# Side-chain swaps in a minibinder against a Sphingomonas nuclease

A leucine on a β-strand of the Sphingomonas nuclease is the landmark of this site. An 85-residue minibinder pairs its first strand with that target strand, and side chains from both its strand and its helix gather around the leucine.

The target sequence: MRSKATIAAALGLTLTLSAAKSDPFAGRVAGPPVQCVDTSTTMSGPVIADKDVIVINAGRRIWRAQVRGQCAGIQPFNTLLIDRWGSQVCRNDRFRVLQQGMSIPGAWCFFDGFVPYDRVKK

The starting binder: MAVYSREIDVIKLTGDPKEPSSDARIILDYDENGKVINVEIFVDKKSYEAEYDTLKVVIDWLTGGQRFRFDYDEKTNIVNVIFLN

Computed backbone of the complex, before any changes:
Amino acid sequence: MRSKATIAAALGLTLTLSAAKSDPFAGRVAGPPVQCVDTSTTMSGPVIADKDVIVINAGRRIWRAQVRGQCAGIQPFNTLLIDRWGSQVCRNDRFRVLQQGMSIPGAWCFFDGFVPYDRVKK
Amino acid sequence: MAVYSREIDVIKLTGDPKEPSSDARIILDYDENGKVINVEIFVDKKSYEAEYDTLKVVIDWLTGGQRFRFDYDEKTNIVNVIFLN
């Protein structure tokens, strides 16, 4: 009787709301990956959009960064530190994550290409 | 005399989904021995105030723990990093 509908309903609603709230790729279709993105023409540099999701917003196109291997700390509220080489971010460029509240960034992580997500035309 | 420069994007997603990110750009100038001789941070006032502690940690890490203070000019959105003895 205690485990009846009340607990299940609350858990179900919470999970449903969380999943619906933060899909940065909604309404978009993935294309083939590229090696580099020229960030001089984008709306922002790379940002952590969700757990394990790094994006570059270019308006009609959103790029998803691919990350080589496992990279700890790609979570909201953490900070990306990206070594910049001109206006592009490329495969094999390196970055680190500074976790909130830490005084030393994590280990080197590397970009492994970028996948474009374009808006679907009606 | 500066012989090369390094540019680092510092990008943080805020916890508010209506505010997608705050970011700063750090320019470091190095002399021929690899010593950091100048540091500037490009950051707007809102981001500077919100991320002051993060910027301090990053500069401390990049410069090997030298003592410094920030000299922020909100008209130009530039922090000059002033190294202390």

The leucine is target L81, and binder I8, V10, V58 and W61 all rest on it. Both the structures and the binding outcomes drawn from them are computed, not measured. Each candidate is built on the incumbent, the best design so far, and judged against it.

## Candidate 1: I8Y

Binder I8, on the first strand, packs against target L81. The predicted interface for I8Y is far worse than the incumbent's, so the starting design stays. The variant finds no reliable pose, which leaves no new contacts to read. My guess is that tyrosine is too bulky for a place that suits a β-branched aliphatic side chain.

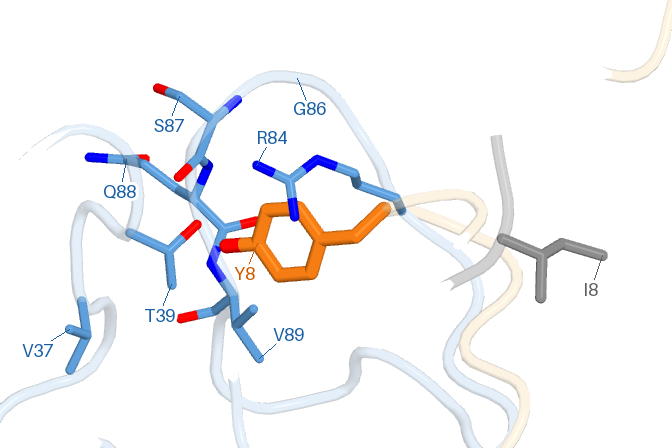
I8Y laid onto the earlier design's pose, with the old side chain gray, the new one orange and target residues, including V37, T39, R84 and V89, blue. Only one of the repeated predictions is pictured each time, with dashes for its possible hydrogen bonds; the text goes by what most predictions agree on, which may be fewer bonds.

## Candidate 2: W61F

On the binder's helix, W61 lies against target L81, R96 and P105. In the W61F variant, the modelled interaction is greatly strengthened, and this becomes the incumbent. Phenylalanine keeps target R96 and P105, gives up L81 and picks up I104. The smaller ring probably settles against that target loop more comfortably than the indole does.

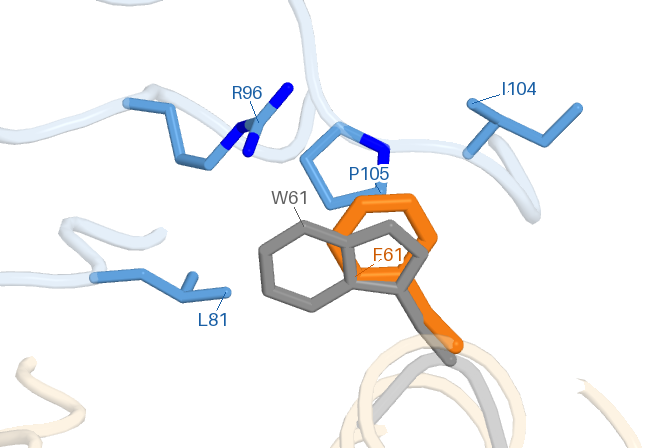
W61F with target L81, R96, I104 and P105.

## Candidate 3: D9G

Binder D9 pairs its backbone with target I82 and forms a salt bridge with target R84. When D9G is applied, binding is expected to weaken sharply, so aspartate stays. No dependable pose emerges. Glycine removes the charge and is a poor strand former, and either could unsettle the pairing.

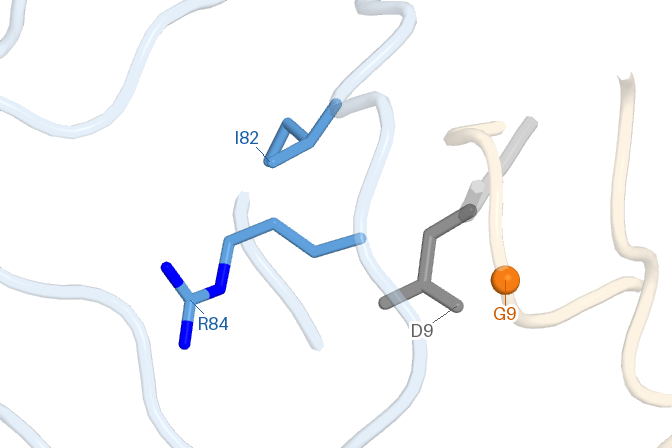
D9G with target I82 and R84.

## Candidate 4: R6W and G15M

On the first strand, binder R6 forms a salt bridge with target D83 while sitting near the like charge of R94. Binder G15, in a loop, grazes target F77. The call for R6W with G15M is that predicted binding is far down, and neither is kept.

Tryptophan lies on target R94 and methionine on F77, but binder P17 loses its packing against target A49. New contacts need not add up to a better interface, and I cannot say which swap does the damage.

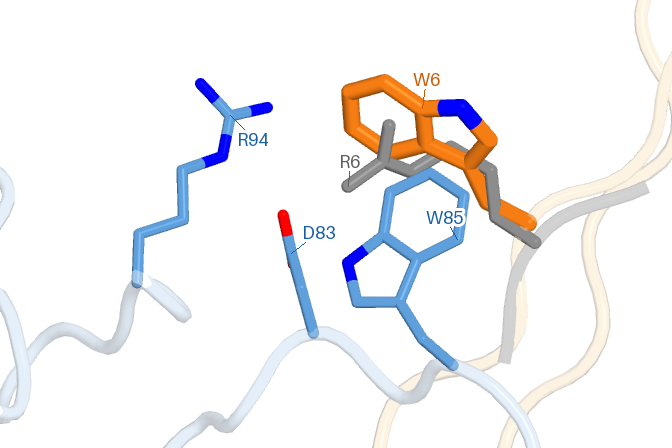
R6W with target D83, W85 and R94.

## Candidate 5: P17L and K18A

In the binder's loop, P17 rests on target S22 and A49, while K18 only brushes target S22 and D23. If we introduce P17L and K18A, we see tighter predicted binding, and both are carried forward.

L17 packs against target V55 and N57 and makes a backbone hydrogen bond to N57, which A18 just reaches. Binder L13 also gains target V47. The contacts point to leucine, which offers a longer hydrophobic side chain and a freer backbone, but this pair alone cannot assign the credit.

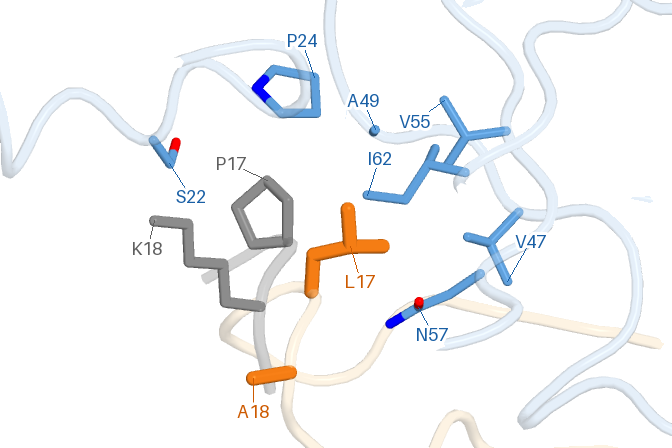
P17L and K18A with target S22, A49, V55, N57 and their neighbours.

## Candidate 6: L17P

This swap returns proline in place of binder L17, which holds target V55 and N57, and leaves A18 as it is. The computed interface for L17P is far worse than the incumbent's, so leucine stays. Proline makes no lasting contact, and the salt bridge from binder E7 to target R84 also goes. Since only position 17 changes, this supports a real contribution from the leucine.

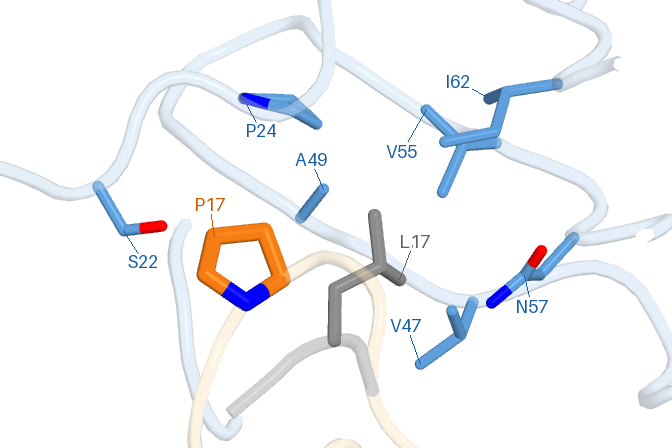
L17P amid target residues including P24, A49, V55 and N57.

## Candidate 7: L17H

Binder L17, with its packing on target V55 and N57 and its backbone bond to N57, now becomes histidine. In the L17H variant, the modelled interaction is weakened, and the incumbent stands. Histidine lies against target S22 and P24 instead. Elsewhere, binder I11 gains target V47 and binder V10 loses target L81. The polar ring seems less suited than leucine to the patch around target V55.

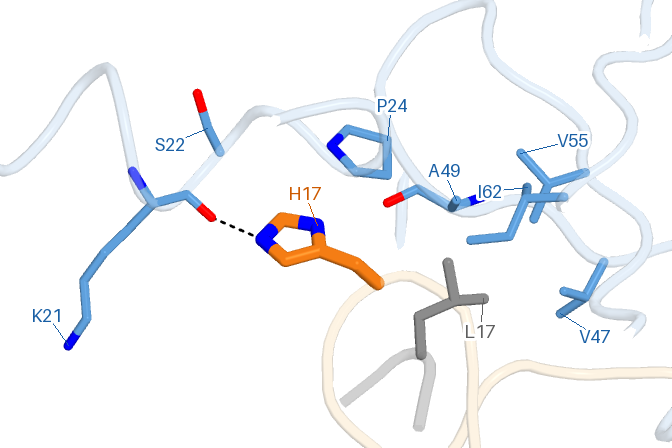
L17H with target S22, P24, V55 and nearby residues.

## Candidate 8: D23K

Binder D23, on the second strand, has no consistent contact with the target. With D23K applied, binding is predicted to strengthen, and the swap joins the incumbent.

Lysine hydrogen-bonds to the backbone of target T42, M43 and G45 and packs against M43. A target helix ends here, and its exposed carbonyls plausibly welcome a long, positive side chain. The binder's first strand adjusts as well: I11 trades target G45 and P46 for V47, K12 leaves target T79, and L13 gains packing on target A49 and a backbone bond with F77.

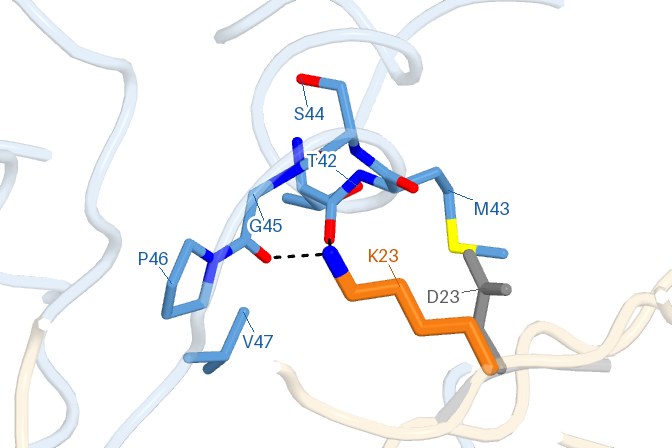
D23K beside the target stretch from T42 to V47.

## Candidate 9: T14P

Binder T14, at the end of the first strand, makes backbone hydrogen bonds with target V47 and A49. The call for T14P is that computed binding is down, so threonine remains. Proline packs against target I48, but those bonds disappear, as expected in part from its missing amide hydrogen. Binder L17 also loses its bond to target N57, and binder R25 its packing on target R84.

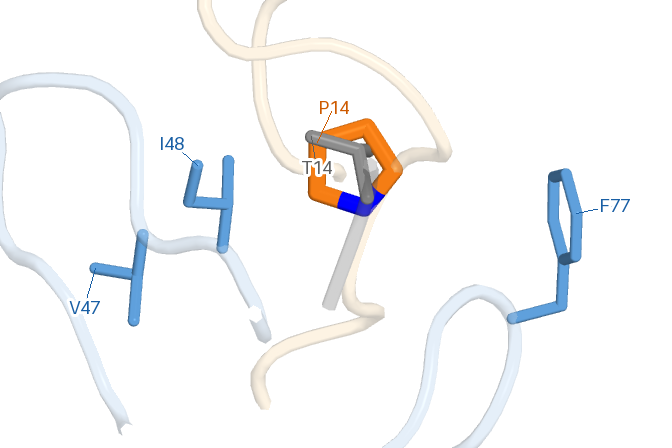
T14P with target V47, I48 and F77.

## Candidate 10: K23R

Binder K23 bonds to the backbone of target T42, M43 and G45. If we introduce K23R, predicted binding holds about steady, and the incumbent keeps lysine. Arginine bonds to the backbone of target M43, S44 and G45 and packs against S44. Either long, positive hydrogen-bond donor appears able to serve this helix end.

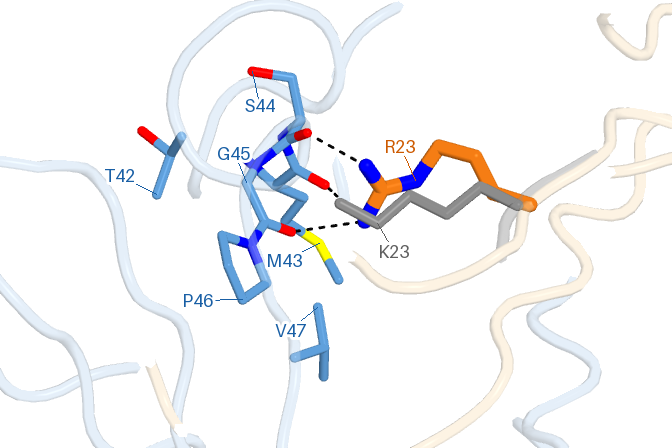
K23R with target residues including T42, M43, S44 and G45.

## Candidate 11: I11F and A18W

Binder I11 sits against target T42, M43 and V47 and pairs its backbone with L80, while binder A18 skims target P46. The predicted interface for I11F with A18W is worse than the incumbent's, and both are dropped.

Phenylalanine keeps the backbone bond and most of the packing, exchanging target T42 for I82. Tryptophan finds no stable partner. Added bulk may be the trouble, but the contacts do not show at which position.

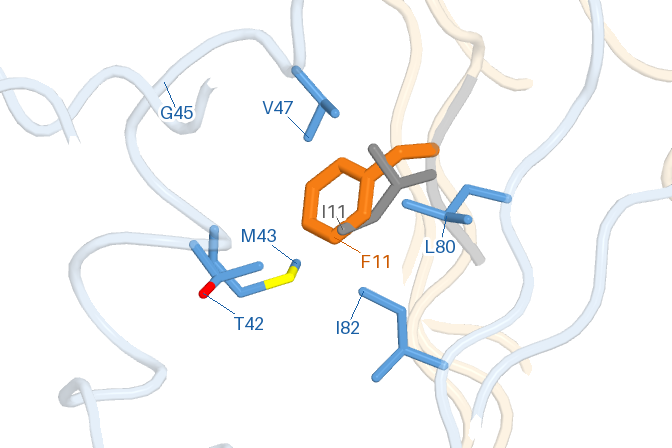
I11F with target T42, M43, G45, V47, L80 and I82.

## Candidate 12: I11V and K12H

These swaps alter neighbours on the binder's strand: I11, against target T42, M43 and V47, and K12, against target F77. In the double variant, the modelled interaction is greatly weakened, so neither is kept.

Valine retains target V47 and the backbone bond to L80, and histidine still lies on F77. Binder D9 gains packing on target R84, but binder L13 loses target A49 and its backbone bonds with F77 and N78. That fraying of the strand pairing may be the cost, although either swap could cause it.

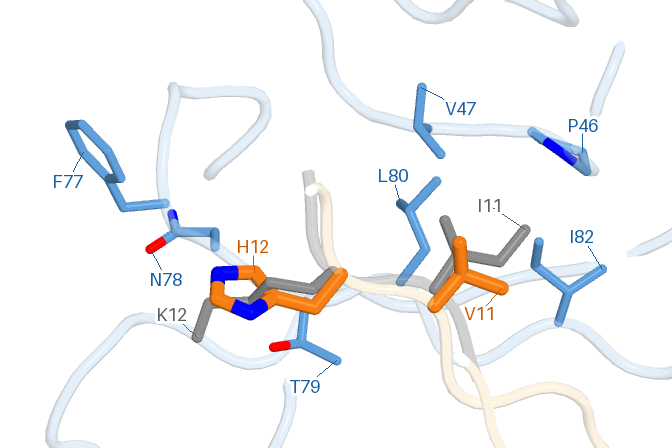
I11V and K12H with target V47, F77, N78, L80 and their neighbours.

## Candidate 13: D60S

Binder D60 sits on the helix without a regular target partner. When D60S is applied, predicted binding should persist essentially unchanged, and aspartate stays. Serine makes no lasting contact either, so the position probably contributes little to the interface.

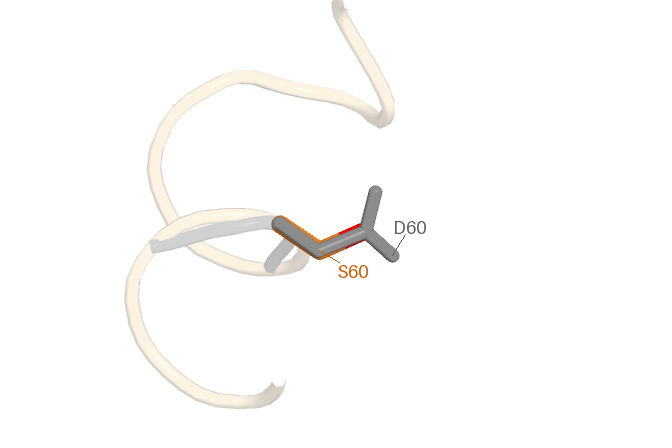
D60S, with no target residue close enough to be drawn.

## Candidate 14: L13P

Binder L13 nestles among target V47, I48, A49, N78 and L80, with backbone bonds to F77 and N78. The call for L13P is a steep fall in predicted binding, and the incumbent stands.

Proline keeps only target V47. Binder E7 loses its salt bridge to target R84, binder K12 its packing on target F77, and binder T14 its bond to target V47. New packing by binder D9 and I11 does not compensate. Proline likely does double harm, removing a hydrophobic anchor and interrupting the strand's hydrogen bonds.

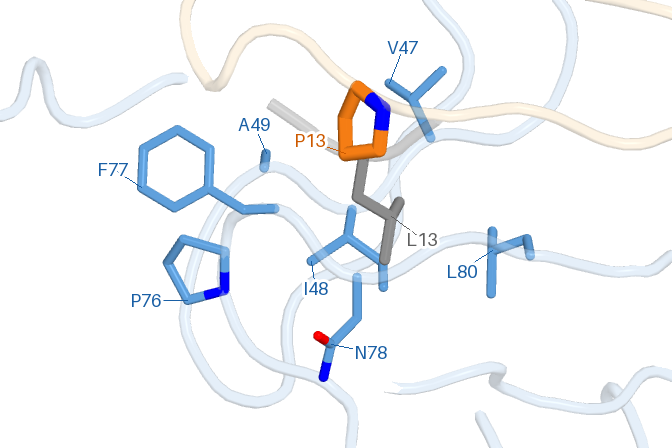
L13P among target residues including V47, I48, A49, F77, N78 and L80.

## Candidate 15: V10W

Binder V10, on the first strand, touches target L81. If we introduce V10W, we see about the same modelled binding, so valine is retained. Tryptophan spans target T79 and L81, while binder T54 loses target T79 and binder R25 loses its packing on target R84. There seems to be room for a large ring, with gains and losses roughly cancelling.

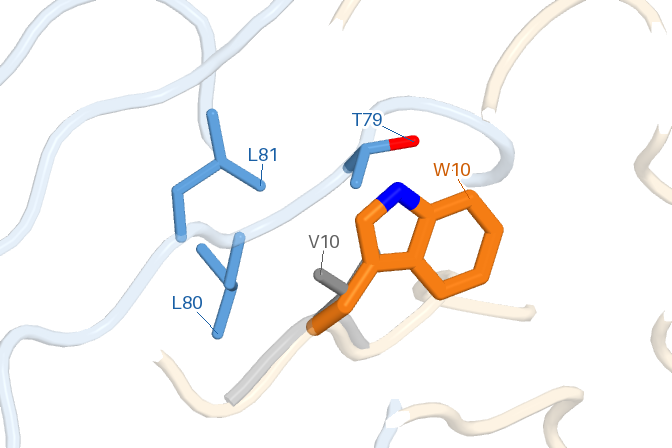
V10W with target T79, L80 and L81.

## Candidate 16: F61Y

Binder F61 lies against target R96, I104 and P105. The computed interface for F61Y is about equal to the incumbent's, and phenylalanine stays. Tyrosine keeps target I104 and P105 and hydrogen-bonds to R96. The fit of a six-membered ring appears to be what matters, and the new bond may only repay the cost of desolvating the hydroxyl.

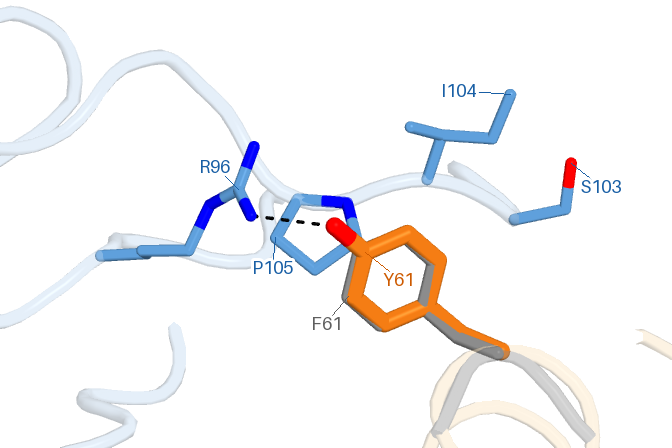
F61Y with target R96, S103, I104 and P105.

## Candidate 17: L13A and K23L

Binder L13 packs into the patch around target V47, I48 and L80, and binder K23 bonds to the backbone around target M43. In the variant with L13A and K23L, the predicted interaction is weakened, and neither goes forward.

Alanine only grazes target V47, I48 and F77, leucine has no steady partner, and the pose shifts. Binder T14 loses its backbone bonds and binder L17 leaves target I48, though binder D9 and I11 gain some packing. Both swaps remove plausible anchors, so I cannot divide the blame.

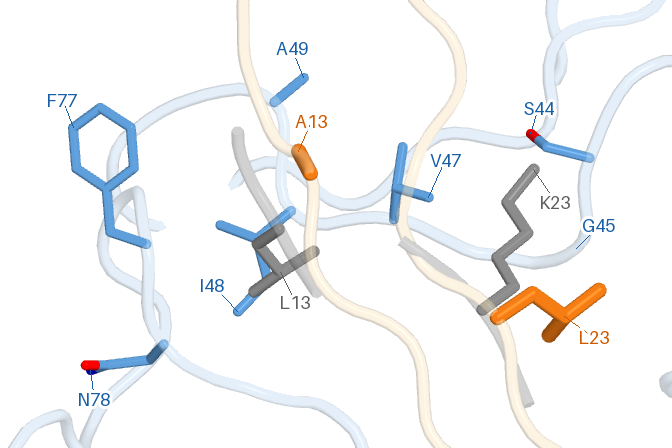
L13A and K23L with target G45, V47, I48, F77 and nearby residues.

## Candidate 18: I11V and D16E

Binder I11 packs against target T42, M43 and V47, and binder D16, in the loop, lightly touches target P46 and I48. With I11V and D16E applied, binding is expected to stay much the same, and the incumbent is unchanged.

Valine again keeps target V47 and the bond to L80, while glutamate just brushes I48. Valine's acceptability here casts suspicion on K12H in candidate 12, although that swap is never tested alone.

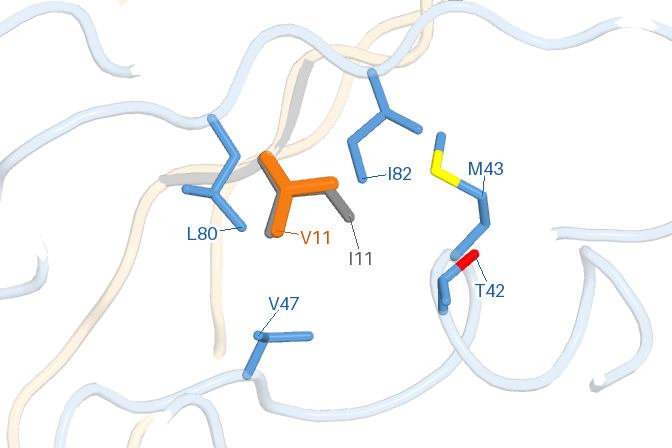
I11V with target T42, M43, V47, L80 and I82.

## Candidate 19: R6Q

Binder R6 has its salt bridge to target D83 and its like-charged neighbour in target R94. The call for R6Q is that predicted binding is roughly flat, so arginine stays. Glutamine scarcely reaches target D83. Losing an attraction and a repulsion together may be an even trade, which suggests that the lost salt bridge alone does not explain candidate 4.

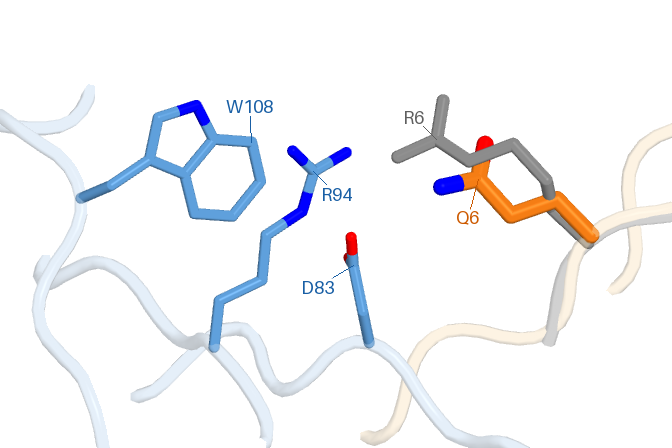
R6Q with target D83, R94 and W108.

## What this target wants from a binder

The best design carries W61F, P17L, K18A and D23K. Its interface is confidently modelled, and its predicted binding is far better than that of the start.

Its sequence: MAVYSREIDVIKLTGDLAEPSSKARIILDYDENGKVINVEIFVDKKSYEAEYDTLKVVIDFLTGGQRFRFDYDEKTNIVNVIFLN

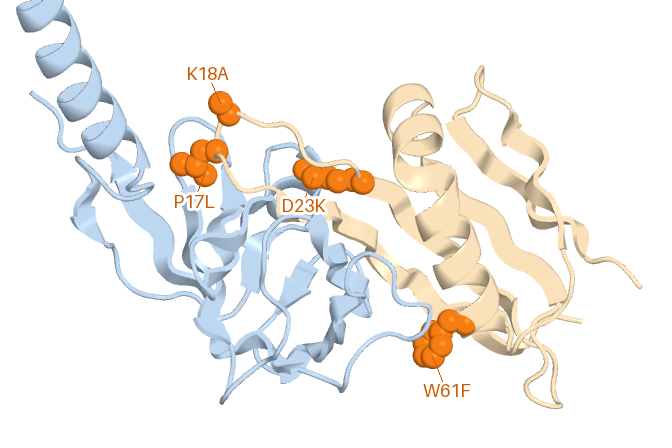
The whole final complex, with the target pale blue, the binder pale orange and the side chains that differ from the start as orange spheres.

The predictions favor an unbroken binder strand from E7 to T14, hydrogen-bonded to the target backbone between F77 and R84 and at V47 and A49. Along it, they favor isoleucine at 8 against target L81, aspartate at 9 beside target R84, a β-branched aliphatic residue at 11, and leucine at 13. Lysine is the safer choice at 12.

Around that strand, they favor leucine at binder position 17 near target N57, lysine or arginine at 23 for the end of the target helix, and phenylalanine or tyrosine at 61 against target I104 and P105. The binder tolerates glutamine at 6, tryptophan at 10 and serine at 60, with no predicted gain.

The models argue against tyrosine at 8, histidine at 17, aspartate at 23 and tryptophan at 61. They also consistently disfavor residues likely to disturb the binder's hydrogen-bonding backbone: glycine at 9, and proline at 13, 14 or 17.